# Mutating a minibinder against ribonuclease VapC

The target is bacterial ribonuclease VapC.

Target sequence: MESILVDTSVWVDWFSRKNSHTRQINLLEDYLTEKFPVYTTAVVLQEVVQGVREDHTYLIVKDVLLNVPMLRLDPVEAAIGAADLYRSLRKKGVTIRKSNDCLIAHYAIFYDIPVLHNDADFDQIASHTALRIAV

Starting binder sequence: DDDYYDNGDYDDYELSRRRIRILLKVFKRRFMAFIENYNERLGELDEDDDDDDDDRRRRSRRRFRRKTEIFLRLYYRLRELLKQ

Structure prediction before any mutation:
Amino acid sequence: MESILVDTSVWVDWFSRKNSHTRQINLLEDYLTEKFPVYTTAVVLQEVVQGVREDHTYLIVKDVLLNVPMLRLDPVEAAIGAADLYRSLRKKGVTIRKSNDCLIAHYAIFYDIPVLHNDADFDQIASHTALRIAV
Amino acid sequence: DDDYYDNGDYDDYELSRRRIRILLKVFKRRFMAFIENYNERLGELDEDDDDDDDDRRRRSRRRFRRKTEIFLRLYYRLRELLKQ
Repeated sequence: MESILVDTSVWVDWFSRKNSHTRQINLLEDYLTEKFPVYTTAVVLQEVVQGVREDHTYLIVKDVLLNVPMLRLDPVEAAIGAADLYRSLRKKGVTIRKSNDCLIAHYAIFYDIPVLHNDADFDQIASHTALRIAV
Repeated sequence: DDDYYDNGDYDDYELSRRRIRILLKVFKRRFMAFIENYNERLGELDEDDDDDDDDRRRRSRRRFRRKTEIFLRLYYRLRELLKQ
């Protein structure tokens, strides 16, 4: 099984009791239980934990993601790559309103790792770029 | 204080007992593999008496301590949740 980068949307769904029967949730659990490579990024970590108000839940969710291997890029080069991706999509008439989605997509394109997501932005990005989608 | 939760933050994050058991199994296994790899590398460093390896030993120890702390913190928190 190929490595995946798990987007914020799938982590949020998995940590909540909502959407427990999606293909994305099933694939994430298969990857976790079968020892297939799962990755995160710092921006995904930030997005997943920043919305958690309960301190004990925040600490658990943070520690779970800190125990997931993290893709790394130089922050300045990642910012430029994400901006370039956003600009190229705008020239094609596609506006990605969540700026972090271009950053996450840039990590996935750079490492050539498919994204596991439940956010239509990534489908739009993939239709115009080298971004691959896991399901 | 109700303002702390926007429409996506009702504190919906709640791990089922099944998912907690998955996390415990997965991360315990990954940590045991980490320990095994660290012990193997430590044996290789002991066979080298090159002075340049002191910096490598210190970096290796810091990484080991940091990863161990993060794992144990998670492990005991998850264990406490299962007791409830």

Nothing here is measured: all structures and effects on binding are computed predictions.

## Trial 1: R77Y

R77Y, in the binder's second helix, is expected to reduce affinity. In the parent, the best design so far, R77 lies against target L59 and I60 and forms a salt bridge with D63. Tyrosine cannot supply that charge, a plausible cause, though the mutant has no reliably modelled pose.

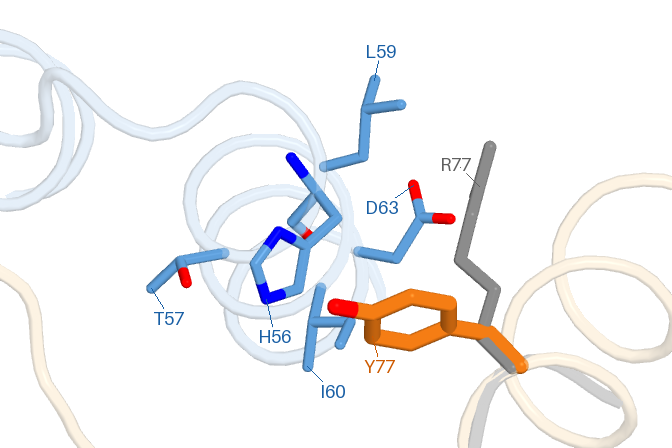
R77Y overlaid on the parent's pose near target L59, I60 and D63, with the old side chain gray, the new one orange and target residues blue. In every panel, a dashed line is a polar contact in that particular model; the description keeps to bonds found in a majority of the models.

## Trial 2: Y4E and Y13K

Together, the loop mutations Y4E and Y13K have a negative predicted effect. Binder Y4 has no stable contact, whereas Y13 nestles among target V12, F15, V52, T57 and V61 and hydrogen bonds to the V48 backbone. The mutant's placement is uncertain. Burying lysine among these largely nonpolar residues seems costly, but neither mutation is tested alone.

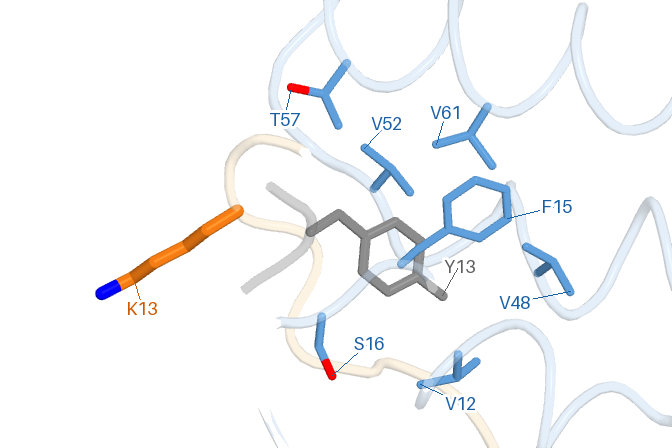
Y13K superimposed on the parent's pose among target V12, F15, V52 and V61.

## Trial 3: Y4W

Y4W leaves predicted affinity about the same. The larger ring reaches target E47, where tyrosine had no lasting partner, but this added loop contact brings no evident benefit. The parent is retained.

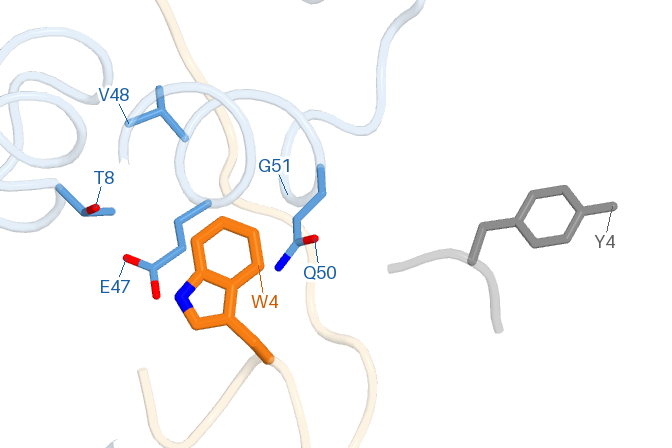
Y4W near target E47, with the parent overlaid on the new pose.

## Trial 4: Y5A

The predicted effect of Y5A, in the same loop, is neutral. Neither tyrosine nor alanine holds a contact with the target, so the ring appears dispensable. The mutation is not adopted.

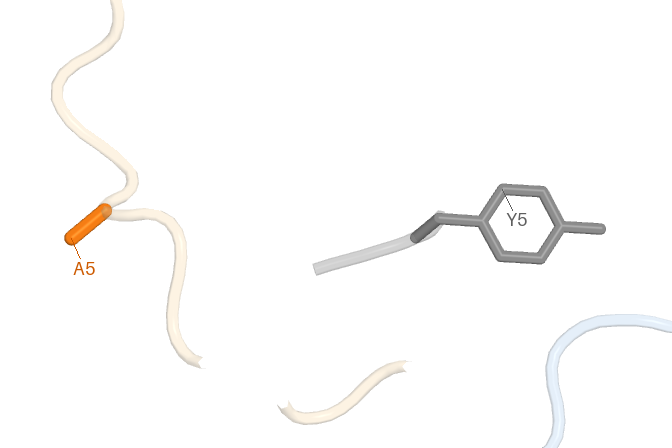
Y5A, with the parent overlaid on the new pose and no target residue nearby.

## Trial 5: I70L

In the second helix, I70L is expected to enhance affinity greatly. Isoleucine only grazes target D63, L66 and N67. Leucine settles against L66, and a hydrogen bond involving the backbone links it to N67. The two side chains are isomers, so moving the branch one carbon outward probably gives a better fit to the target helix. This mutant becomes the parent.

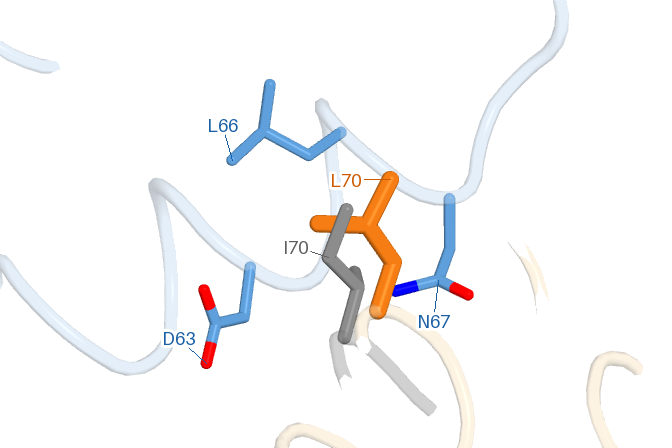
I70L beside target D63, L66 and N67.

## Trial 6: L74E

One helical turn along, L74E has a strongly negative predicted effect. The parent's leucine rests on target D63, V64 and N67, while the mutant cannot be placed with confidence. Glutamate would put a charge against nonpolar V64 and near acidic D63, likely exchanging good packing for repulsion.

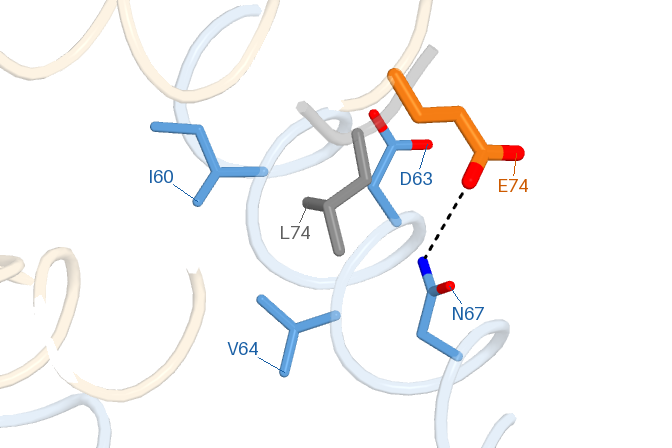
L74E facing target I60, D63, V64 and N67.

## Trial 7: Y5F

Removing a hydroxyl from the loop with Y5F makes little difference to predicted affinity. Neither ring engages the target consistently, in keeping with the earlier tolerance of alanine. The parent stands.

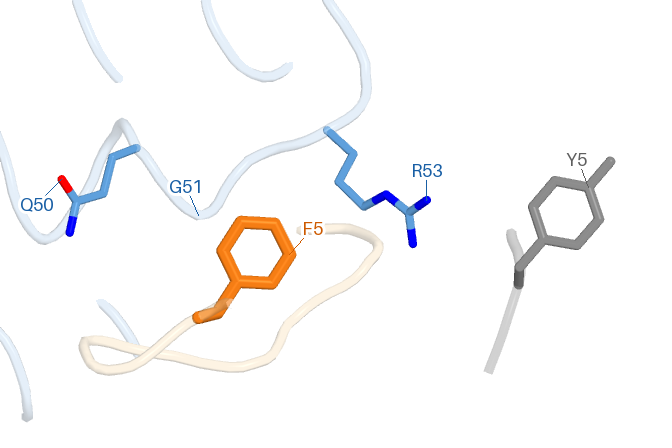
Y5F near target Q50, G51 and R53, with the parent overlaid on the new pose.

## Trial 8: Y13W and I22H

Combining Y13W in the loop with I22H in the first helix is expected to reduce affinity sharply. Binder Y13 occupies the patch formed by target V12, F15, V52 and V61, while binder I22 just brushes target E29 and T33. No dependable pose emerges for the mutant. Tryptophan's bulk, histidine's polarity or both could be responsible.

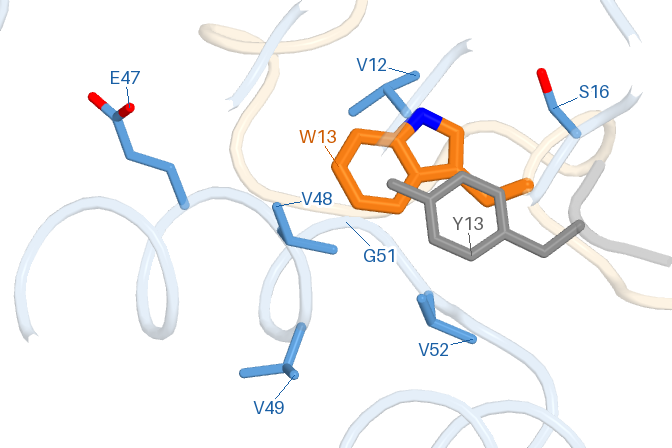
Y13W in the double mutant, near target V12, V48 and V52.

## Trial 9: Y4D

Y4D is neutral in its predicted effect and is not carried forward. Aspartate, like tyrosine, finds no steady partner from this loop position. Tolerance of an acid here suggests that Y13K was the more damaging mutation in trial 2.

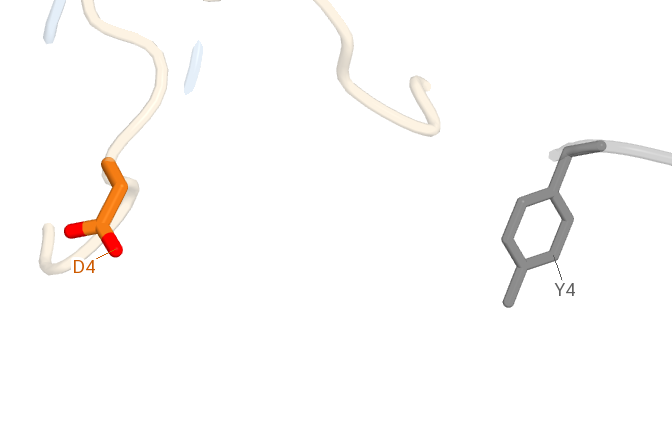
Y4D, with the parent superimposed on the new pose and no target residue in range.

## Trial 10: Y13W

On its own, Y13W leaves expected affinity essentially unchanged. Tryptophan loses the hydrogen bond to the target V48 backbone but keeps the nonpolar contacts and adds packing with V48 and T57. Binder Y10 also meets target G51. These changes may offset one another, and the parent stays. The loss in trial 8 now points to I22H, alone or in combination.

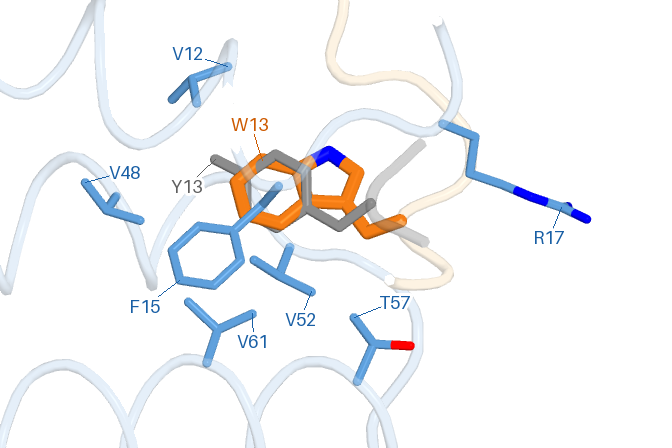
Y13W among target V12, F15, V48, V52, T57 and V61.

## Trial 11: E14F

No appreciable change in affinity is predicted for the loop mutation E14F. Glutamate's backbone hydrogen bonds to that of target F15, whereas phenylalanine merely skims F15, S16 and R17. The contacts do not explain why losing the bond costs so little. The binder keeps E14.

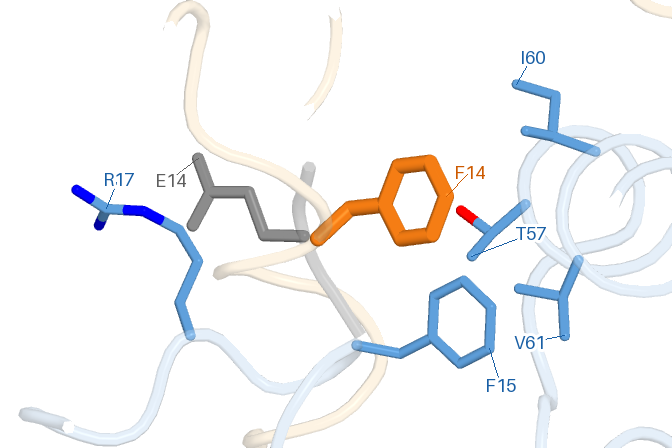
E14F beside target F15 and R17.

## Trial 12: L74Y

L74Y, in the second helix, is expected to reduce affinity substantially. Leucine's fit against target D63, V64 and N67 gives way to an uncertain pose. Since glutamate also fares badly, the site seems to call for a compact, nonpolar side chain, with little tolerance for charge or a large ring.

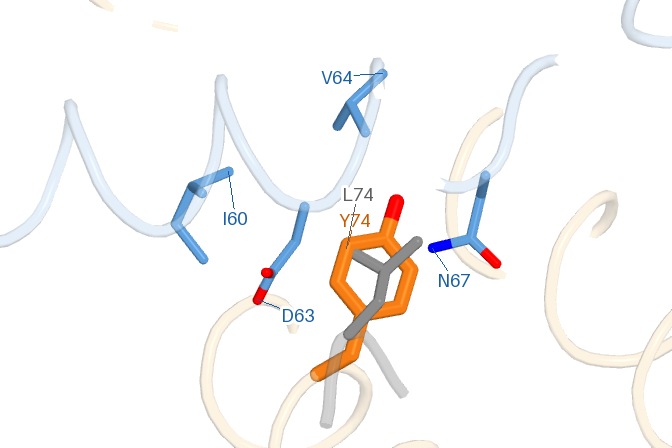
L74Y opposite target I60, D63, V64 and N67.

## Trial 13: F27K and R29Q

The predicted effect of F27K with R29Q, both in the first helix, is strongly negative. Binder F27 covers target V64, N67 and V68. Binder R29 hydrogen bonds to the backbone of target L32 and T33, although it lies near positively charged K35. Any relief of that repulsion is presumably outweighed by lost aromatic packing or hydrogen bonding. The mutant's pose is unreliable, and the two effects cannot be separated.

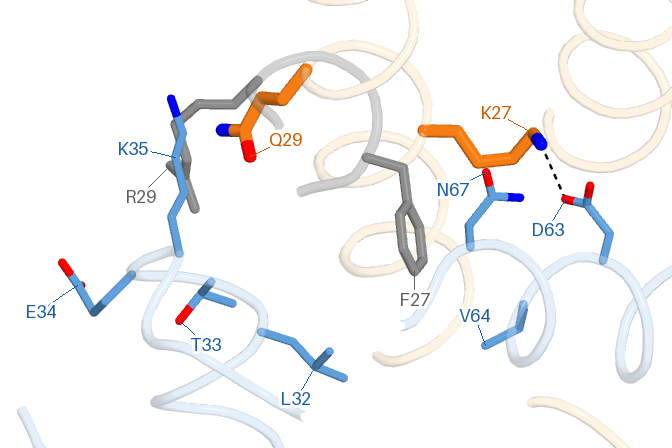
F27K and R29Q near target L32, T33, K35, V64 and N67.

## Trial 14: L23F

A large drop in affinity is expected from L23F in the first helix. Leucine sits against target W14 and V64, and the mutant yields no trustworthy complex. Both side chains are hydrophobic, so the likelier problem is that a broad, rigid ring does not fit.

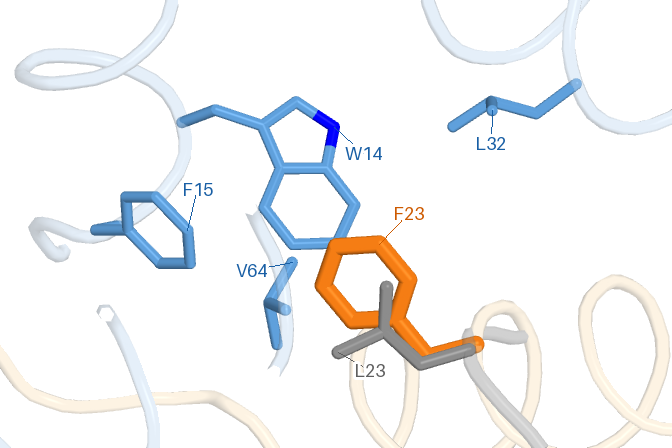
L23F among target W14, F15, L32 and V64.

## Trial 15: R73V and R77F

Pairing R73V with R77F in the second helix has a markedly negative predicted effect. Both arginines form salt bridges with target D63, and R77 also lies along target L59 and I60. The mutant's binding mode is unresolved. As with R77Y, lost charge pairing is a reasonable explanation, though each mutation's share is unknown.

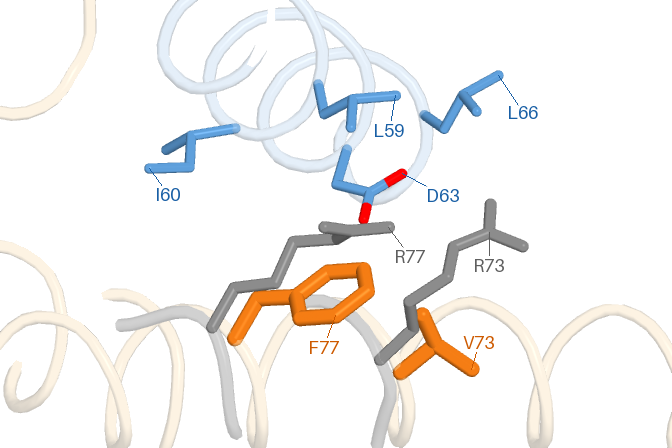
R73V and R77F overlaid on the parent's pose near target L59, I60 and D63.

## Trial 16: Y13F

The loop mutation Y13F is expected to enhance affinity. Phenylalanine gives up the hydrogen bond to target V48, keeps V12, F15, V52 and V61, and adds S16 and T57. Binder Y10 also gains packing with target V48 and G51 and a hydrogen bond to the E47 backbone. The hydroxyl may have cost more to bury than its bond repaid, and a plain ring may fit better than bulkier tryptophan. Y13F joins I70L in the parent.

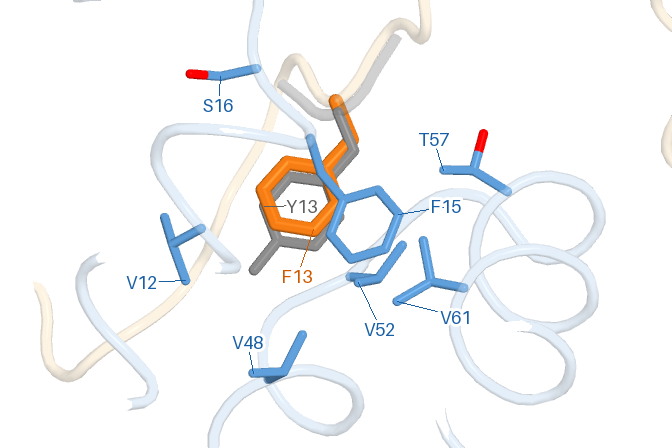
Y13F surrounded by target V12, F15, S16, V52, T57 and V61.

## Trial 17: R19K and I22L

For R19K with I22L, in the first helix, the predicted effect is positive. Lysine retains arginine's packing on target W14 and the hydrogen bond to its backbone, but loses the bond to S16 and the salt bridge with E29. Leucine rests against E29, which isoleucine hardly reached, and binder L15 gains contact with target W14. Closer packing may outweigh the lost polar interactions, although neither mutation can be credited alone. Both enter the parent.

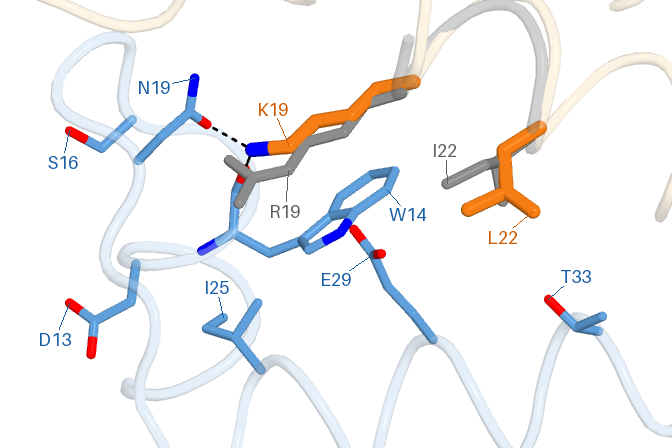
R19K and I22L near target W14, S16, E29 and T33.

## Trial 18: D1N

At the binder's N terminus, D1N has no clear effect on predicted affinity. Neither residue makes a persistent target contact. A salt bridge between binder D11 and target R53 disappears at no apparent cost. The parent is unchanged.

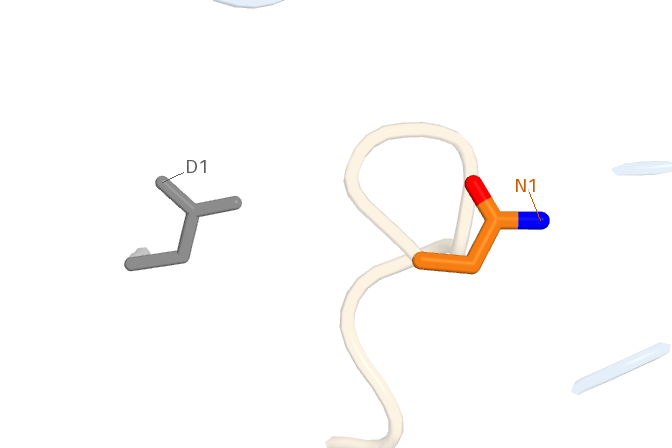
D1N, with the parent overlaid on the new pose and no target residue close by.

## Trial 19: Y10G

Y10G, in the loop, is expected to leave affinity much as it is. Tyrosine touches target V12, V48, G51 and V52 and hydrogen bonds to the backbones of E47 and G51, while glycine only glances off R53. The contacts do not account for this tolerance, a reminder that a well-connected residue need not be essential. Y10 stays.

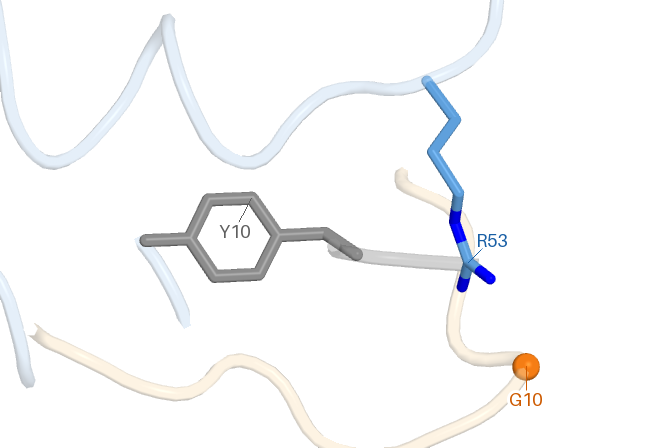
Y10G near target R53, with the parent superimposed on the new pose.

## The resulting design

The best design carries Y13F, R19K, I22L and I70L. Its interface is modelled with confidence, and its predicted affinity is far above that of the starting binder.

Final sequence: DDDYYDNGDYDDFELSRRKIRLLLKVFKRRFMAFIENYNERLGELDEDDDDDDDDRRRRSRRRFRRKTELFLRLYYRLRELLKQ

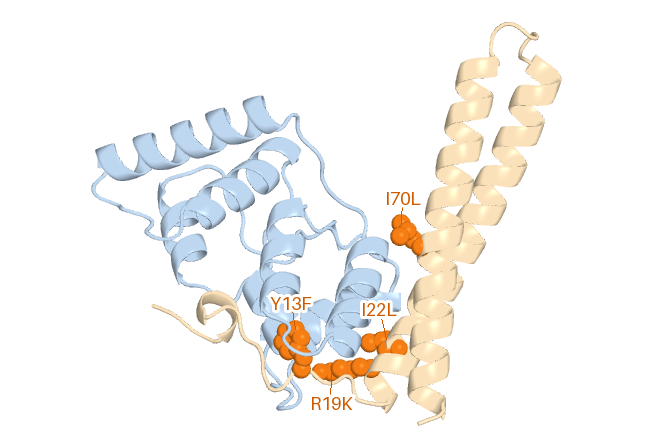
The whole complex, with the target pale blue, the binder pale orange and the side chains that differ from the start as orange spheres.

## What VapC wants from a binder

The predictions favor closely fitted nonpolar side chains on both binder helices: leucine at 70 against target L66, at 74 against D63, V64 and N67, and at 23 against W14 and V64. Shape appears to matter as much as hydrophobicity. Isoleucine at 70, phenylalanine at 23, and tyrosine or glutamate at 74 all fare much worse.

In the loop, the predictions favor an aromatic residue at binder position 13, preferably phenylalanine, for the patch around target V12, F15, V52 and V61. Lysine is probably best avoided there. Binder positions 1, 4, 5, 10 and 14 tolerate the single mutations tried without predicted gain.

Evidence mostly from paired mutations supports keeping binder R73 and R77 opposite target D63, along with binder F27 near target N67 and binder R29 beside the backbone of target L32 and T33. Near target W14 and E29, the predictions prefer lysine at binder position 19 together with leucine at 22, where histidine is suspect.